Side-chain swaps in a minibinder against a GNAT acetyltransferase

The target is a GNAT superfamily N-acetyltransferase from Actinomycetes: MRLRRATADDLDTVGALFDDAVRWLTEQGRTGQWGTEPFSTVPKRVETMRRWLAGEAWIAEVGARAAGFAAFGEPQAHIPPSDVPELYVSGLVGARFPEARGAGRMLLKHAETRAAEQGVERVRVDCYAGDDRALVAFYVSAGFTPTDTFTVGTWPGQVLELRLR

The starting design is a 78-residue minibinder: RRVYQLFGNTAREIYVDETLAVFRVRDRAGDVMSLAFIRRPNGRWEPSTDFDDNGAFSPELIERLQAALAERLDEASQ

In silico complex, binder last:
């Protein structure tokens, strides 16, 4: 599995990754994170993906097949602001085919490497905290520590951080 | 944070709260994997399906960590 810089030409690829993730979540009965509508059919979500691709974003590949995507950028306004220099993971998705296993962890390790190269003190991310906290467990297993919680309506959220040396 | 030596594995607690526990598990060959448990509404700790690959962790290891998590909460409530 290898990483490459994502560009605006990757909009359909990234859309397919998120659409497959919504489908997988829906099949599991996990409709609280992103609902059931294909991600790429929602105009605000397409707008978000275009913003991600205009900034720093990465695709993990197995051969020619996309295995995951990450965007590094700015947190949404409801996330507590940082009082230290940081790298924020604003988007992350992994594919579900067997060879894609570990793509999300590889992209988070890449975020840590990029953060070190920029000389910042930490990496932050936020995630959906429902579905038995499955995403929180994923980030904790990748070295992150839960910090603030938040709610958007009835959507529970968790902020997490990884401190660099 | 607690460390357990079980069946040739070293399982280190890397995070525990009321509903989530995550361990880093090192096997006899030195390979490192993660194992998460979610506490269900009935109070039982169950391995997270996102982390439990069939055959990756022995049932005996799972059961011993489940028991340890149950004892941990009982001790904290005293």
């Amino acid at each position: 599995m290898r990483l490459r810089r994502a560009t605006a030409d990757d909009l359909d690829t990234v859309g397919a990754l998120f659409d497959d993730a919504v489908r997988w979540l829906t099949e599991q009965g996990r409709t609280g994170q992103w609902g059931t509508e294909p991600f790429s059919t929602v105009p605000k979500r397409v707008e978000t993906m275009r913003r991600w691709l205009a900034g720093e974003a990465w695709i993990a590949e197995v051969g020619a097949r996309a295995a995951g995507f990450a965007a590094f950028g700015e947190p949404q306004a409801h996330i507590p602001p940082s009082d230290v220099p940081e790298l924020y993971v604003s988007g992350l998705v992994g594919a579900r085919f067997p060879e894609a296993r570990g793509a999300g962890r590889m992209l988070l390790k890449h975020a840590e490497t990029r953060a070190a190269e920029q000389g910042v003190e930490r990496v932050r991310v936020d995630c959906y905290a429902g579905d038995d906290r499955a995403l929180v467990a994923f980030y904790v297993s990748a070295g992150f520590t839960p910090t603030d919680t938040f709610t958007v309506g009835t959507w529970p959220g968790q902020v997490l951080e990884l401190r660099l040396r | 944070r607690r460390v357990y030596q079980l069946f040739g594995n070293t399982a280190r607690e890397i995070y525990v709260d009321e509903t989530l526990a995550v361990f880093r598990v090192r096997d006899r060959a030195g390979d490192v994997m993660s194992l998460a448990f979610i506490r269900r509404p009935n109070g039982r700790w169950e391995p997270s399906t996102d982390f439990d690959d069939n055959g990756a962790f022995s049932p005996e290891l799972i059961e011993r960590l489940q028991a340890a998590l149950a004892e941990r909460l009982d001790e904290a409530s005293q």

The site centers on a largely nonpolar helical patch of the target, formed by V136, A137, F138, V140 and S141. Around it, target loops carry the charged residues R30, R101, D132 and R133. The binder lays its strands across this surface. Every structure and outcome here is computed, and none comes from an experiment.

The first candidate makes two swaps in the binder: R to H at position 40, which forms a salt bridge with target D132, and F to E at position 51, which rests on target A137, F138 and S141. Bearing both, the binder is predicted to bind less strongly. No reliable pose emerges, and neither swap can be blamed alone.

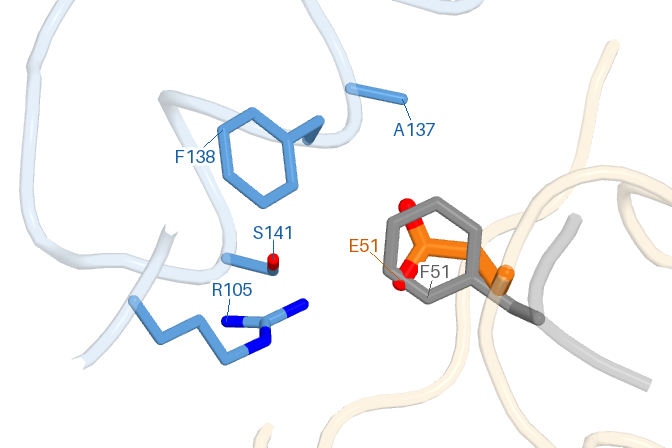
F to E at position 51 near target R105, A137, F138 and S141, with the old side chain gray, the new one orange and target residues blue. These views use one predicted model apiece and draw its polar contacts as dashes; the discussion ignores those that don't recur across predictions.

Next is T to Y at position 19, a loop residue hydrogen-bonded to target R133. Predicted affinity is reduced. The binder's placement is uncertain, but tyrosine may hold its hydroxyl too far out to replace threonine's.

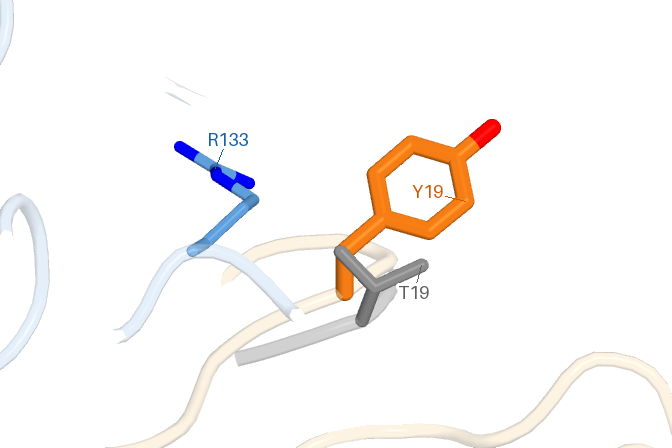
T to Y at position 19, with target R133.

In the same loop, D to E at position 17 alters a salt-bridge partner of target R133. If this swap is introduced, binding is expected to weaken greatly. There is no dependable pose to inspect. Since the charge is preserved, the extra methylene probably spoils the geometry.

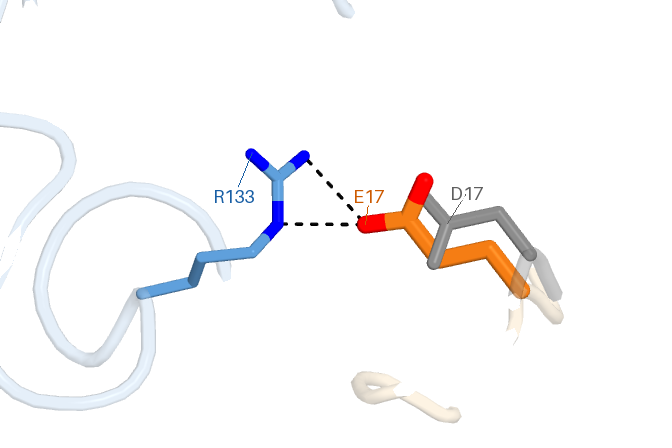
D to E at position 17, with target R133.

Another candidate pairs T to I at position 19, which hydrogen-bonds to target R133, with L to K at position 20, a strand residue against target V136 and A137. With both, the binder is predicted to bind far less strongly, and its position is unresolved. Losing the hydroxyl, putting a charge on a nonpolar patch, or both could be responsible.

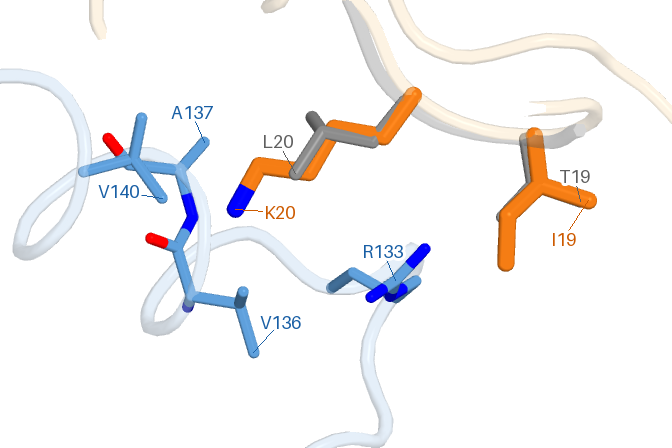
T to I at position 19 and L to K at position 20, laid onto the earlier pose beside target R133, V136, A137 and V140.

R to M at position 1 changes a terminal residue with no lasting target contact. Modelled affinity is about the same. Methionine makes no stable contact either, which likely explains the indifference. The starting design remains the running best.

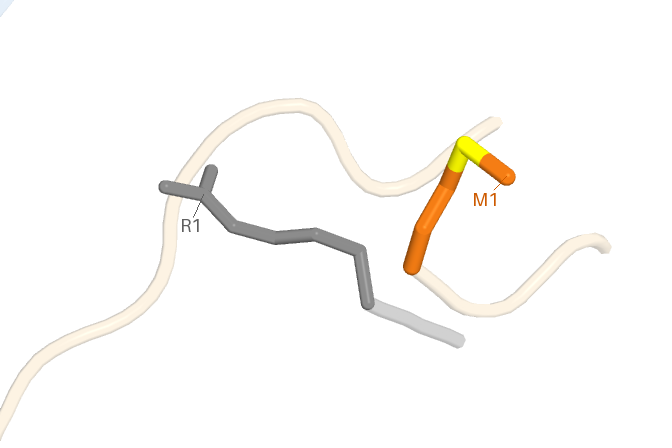
R to M at position 1, with no target residue close enough to draw.

R to F at position 40 replaces the strand residue that pairs with target D132. Once it is introduced, binding is expected to weaken. Phenylalanine only grazes D132, and binder D53 loses its salt bridge to target R101. An uncharged ring is presumably a poor partner for the carboxylate.

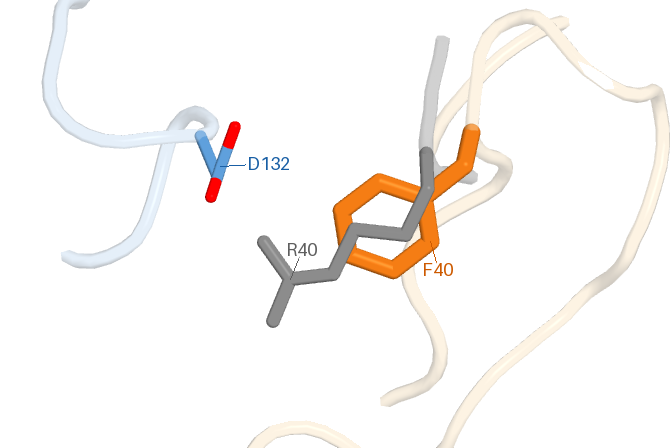
R to F at position 40, with target D132.

D to V at position 50 replaces a strand residue salt-bridged to target R30. Bearing this swap, the binder is predicted to bind more strongly, and it becomes the running best. Valine sits against target A134, while binder I38 gains contact with target R133. Valine suits strands, and its nonpolar contact may be worth more than an ion pair competing with water.

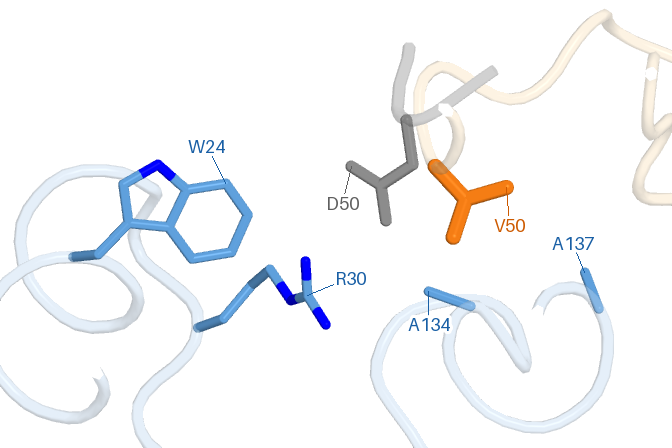
D to V at position 50, with target W24, R30, A134 and A137.

With V50 carried forward, a candidate combines Y to H at position 15, a strand residue on target V140 and P146, with F to W at position 51, on target A137, F138 and S141. Computed affinity is greatly reduced. Histidine keeps tyrosine's partners, but tryptophan retains only F138, the binder shifts, and its I38 leaves target R133. The larger ring may fit poorly, though histidine could also contribute.

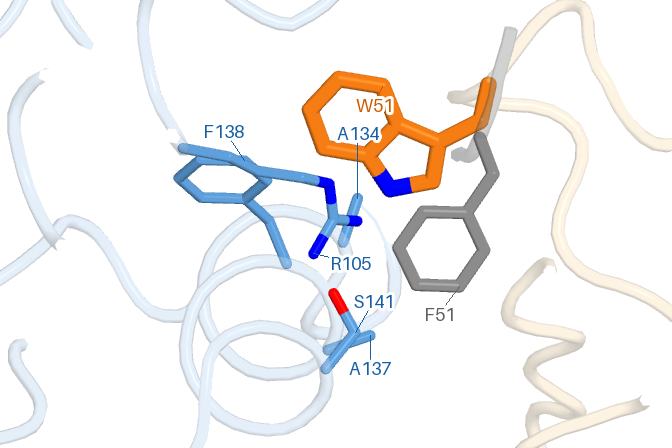
F to W at position 51, with target R105, A134, A137, F138 and S141.

A to S at position 36 adds a hydroxyl to a strand residue that just brushes target A137. If it is made, predicted binding weakens. Serine still only brushes A137, but binder F51 trades target A137 and S141 for L135, and binder D53 pairs with target R105. A polar group here may unsettle the neighboring packing.

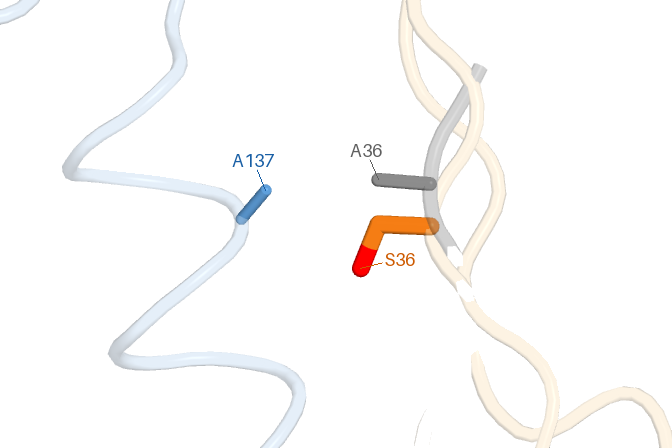
A to S at position 36, with target A137.

I to V at position 14, which touches target V140, comes with L to N at position 20, which in the running best touches target R133, V136 and A137. Carrying both, the binder is predicted to bind far less strongly, and no trustworthy pose results. Both polar replacements of L20 accompany large losses, suggesting a need for a hydrophobic residue, although neither is tested alone.

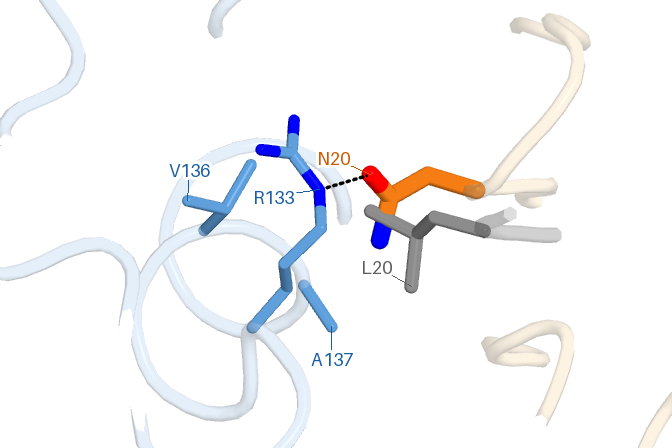
L to N at position 20, with target R133, V136 and A137.

V to A at position 22 trims a strand residue lying on target A137 and V140. Modelled affinity falls. The binder shifts, bringing alanine against target V140 and S141. Binder S34 gains contact with target S141, including a backbone hydrogen bond, binder I38 moves from target R133 to A134, and binder F51 loses target A137 and S141. Valine's bulk probably helps seat the strands on the helix.

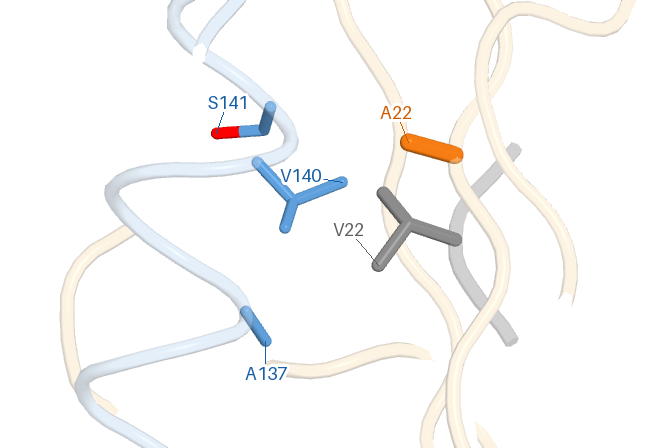
V to A at position 22, with target A137, V140 and S141.

D to A at position 17, the partner of target R133, is combined with F to W at position 51, over target A137, F138 and S141. If both are introduced, binding is expected to weaken sharply. Alanine holds no contact, and tryptophan meets target W24, R96, L135 and F138. Binder D53 pairs with target R105, while binder V50 leaves target A134. The lost salt bridge is a plausible cause, given the earlier sensitivity of position 17, but tryptophan may share the blame.

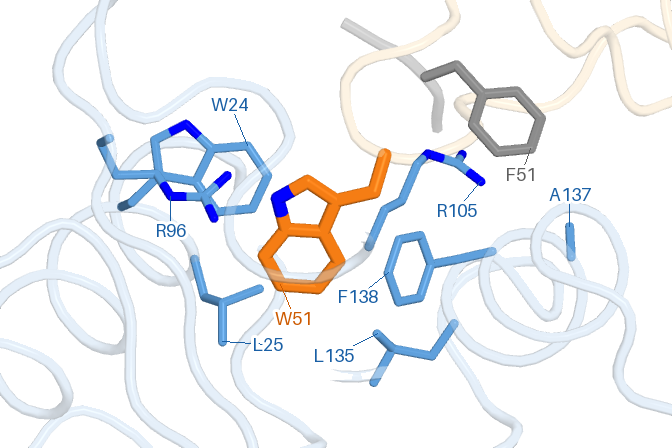
F to W at position 51, with target W24, L25, R96, R105, L135, A137 and F138.

R to L at position 40, the partner of target D132, is likewise tried with F to W at position 51 on the helical patch. With these swaps, the binder is predicted to bind far less strongly. Leucine finds no steady partner, and tryptophan lies against target R96 and F138. The binder moves, separating its I38 from target R133 and its V50 from target A134. Lost charge and added bulk may both matter.

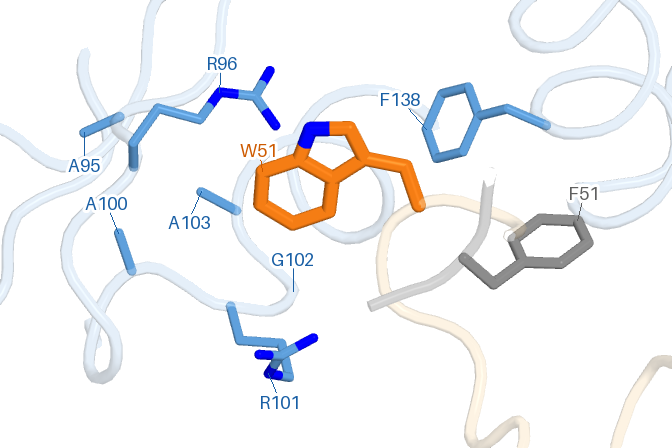
F to W at position 51, with target residues including R96, R101 and F138.

F to R at position 51, on its own, replaces the ring that touches target A137, F138 and S141. Predicted affinity is essentially unchanged, and the running best keeps phenylalanine. Arginine reaches target W24 while binder D52 takes up contact with target F138. These contacts may compensate, so an aromatic ring does not appear essential here.

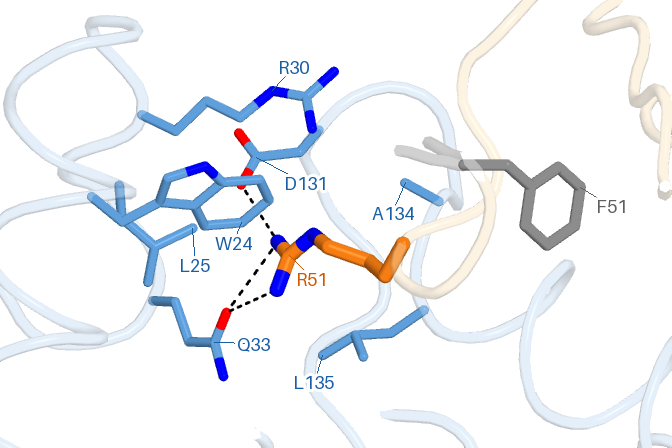
F to R at position 51, with the old binder laid onto the new pose, near target residues including W24, R30, A134 and L135.

S to I at position 34, which lightly touches target S141, is paired with T to Y at position 49, which has no stable contact. If both strand swaps are introduced, binding is expected to improve greatly, making this the running best. Isoleucine presses against target S141, and tyrosine against target R30 and A134. Binder I14 also reaches S141, and binder D52 forms a salt bridge with target R105, although binder V50 and F51 lose target A134 and S141, respectively. The larger side chains probably fill unused space, but their contributions cannot be separated.

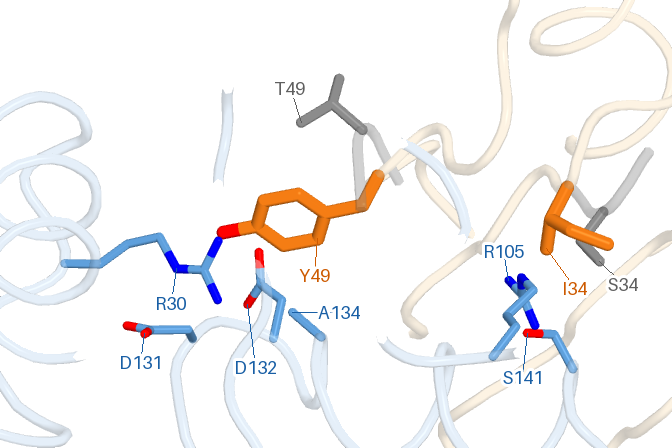
S to I at position 34 and T to Y at position 49, with target R30, R105, D131, D132, A134 and S141.

The best design overall carries I34, Y49 and V50, and is predicted to bind far more strongly than the start, with a confidently modelled interface: RRVYQLFGNTAREIYVDETLAVFRVRDRAGDVMILAFIRRPNGRWEPSYVFDDNGAFSPELIERLQAALAERLDEASQ

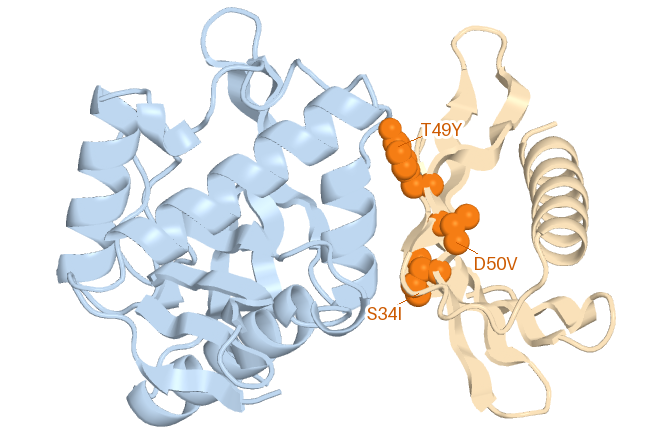
The final complex, with the target pale blue, the binder pale orange and side chains that differ from the start as orange spheres.

The predictions favor a binder that covers the target helix with hydrophobic side chains and meets the adjoining loop with precise polar ones. On the polar side, that means a short acid at binder position 17 and threonine at 19 for target R133, plus arginine at 40 for target D132. Over the helix, it means binder Y15, L20 and V22, a small nonpolar residue at 36, valine over aspartate at 50, and I34 together with Y49. Position 51 accepts phenylalanine or arginine. The predictions argue against lengthening D17, enlarging T19 to tyrosine, removing the charge of R40, shrinking V22 or adding a hydroxyl at 36. Polar residues at 20 and tryptophan or glutamate at 51 also look unfavorable, though that evidence comes only from paired swaps.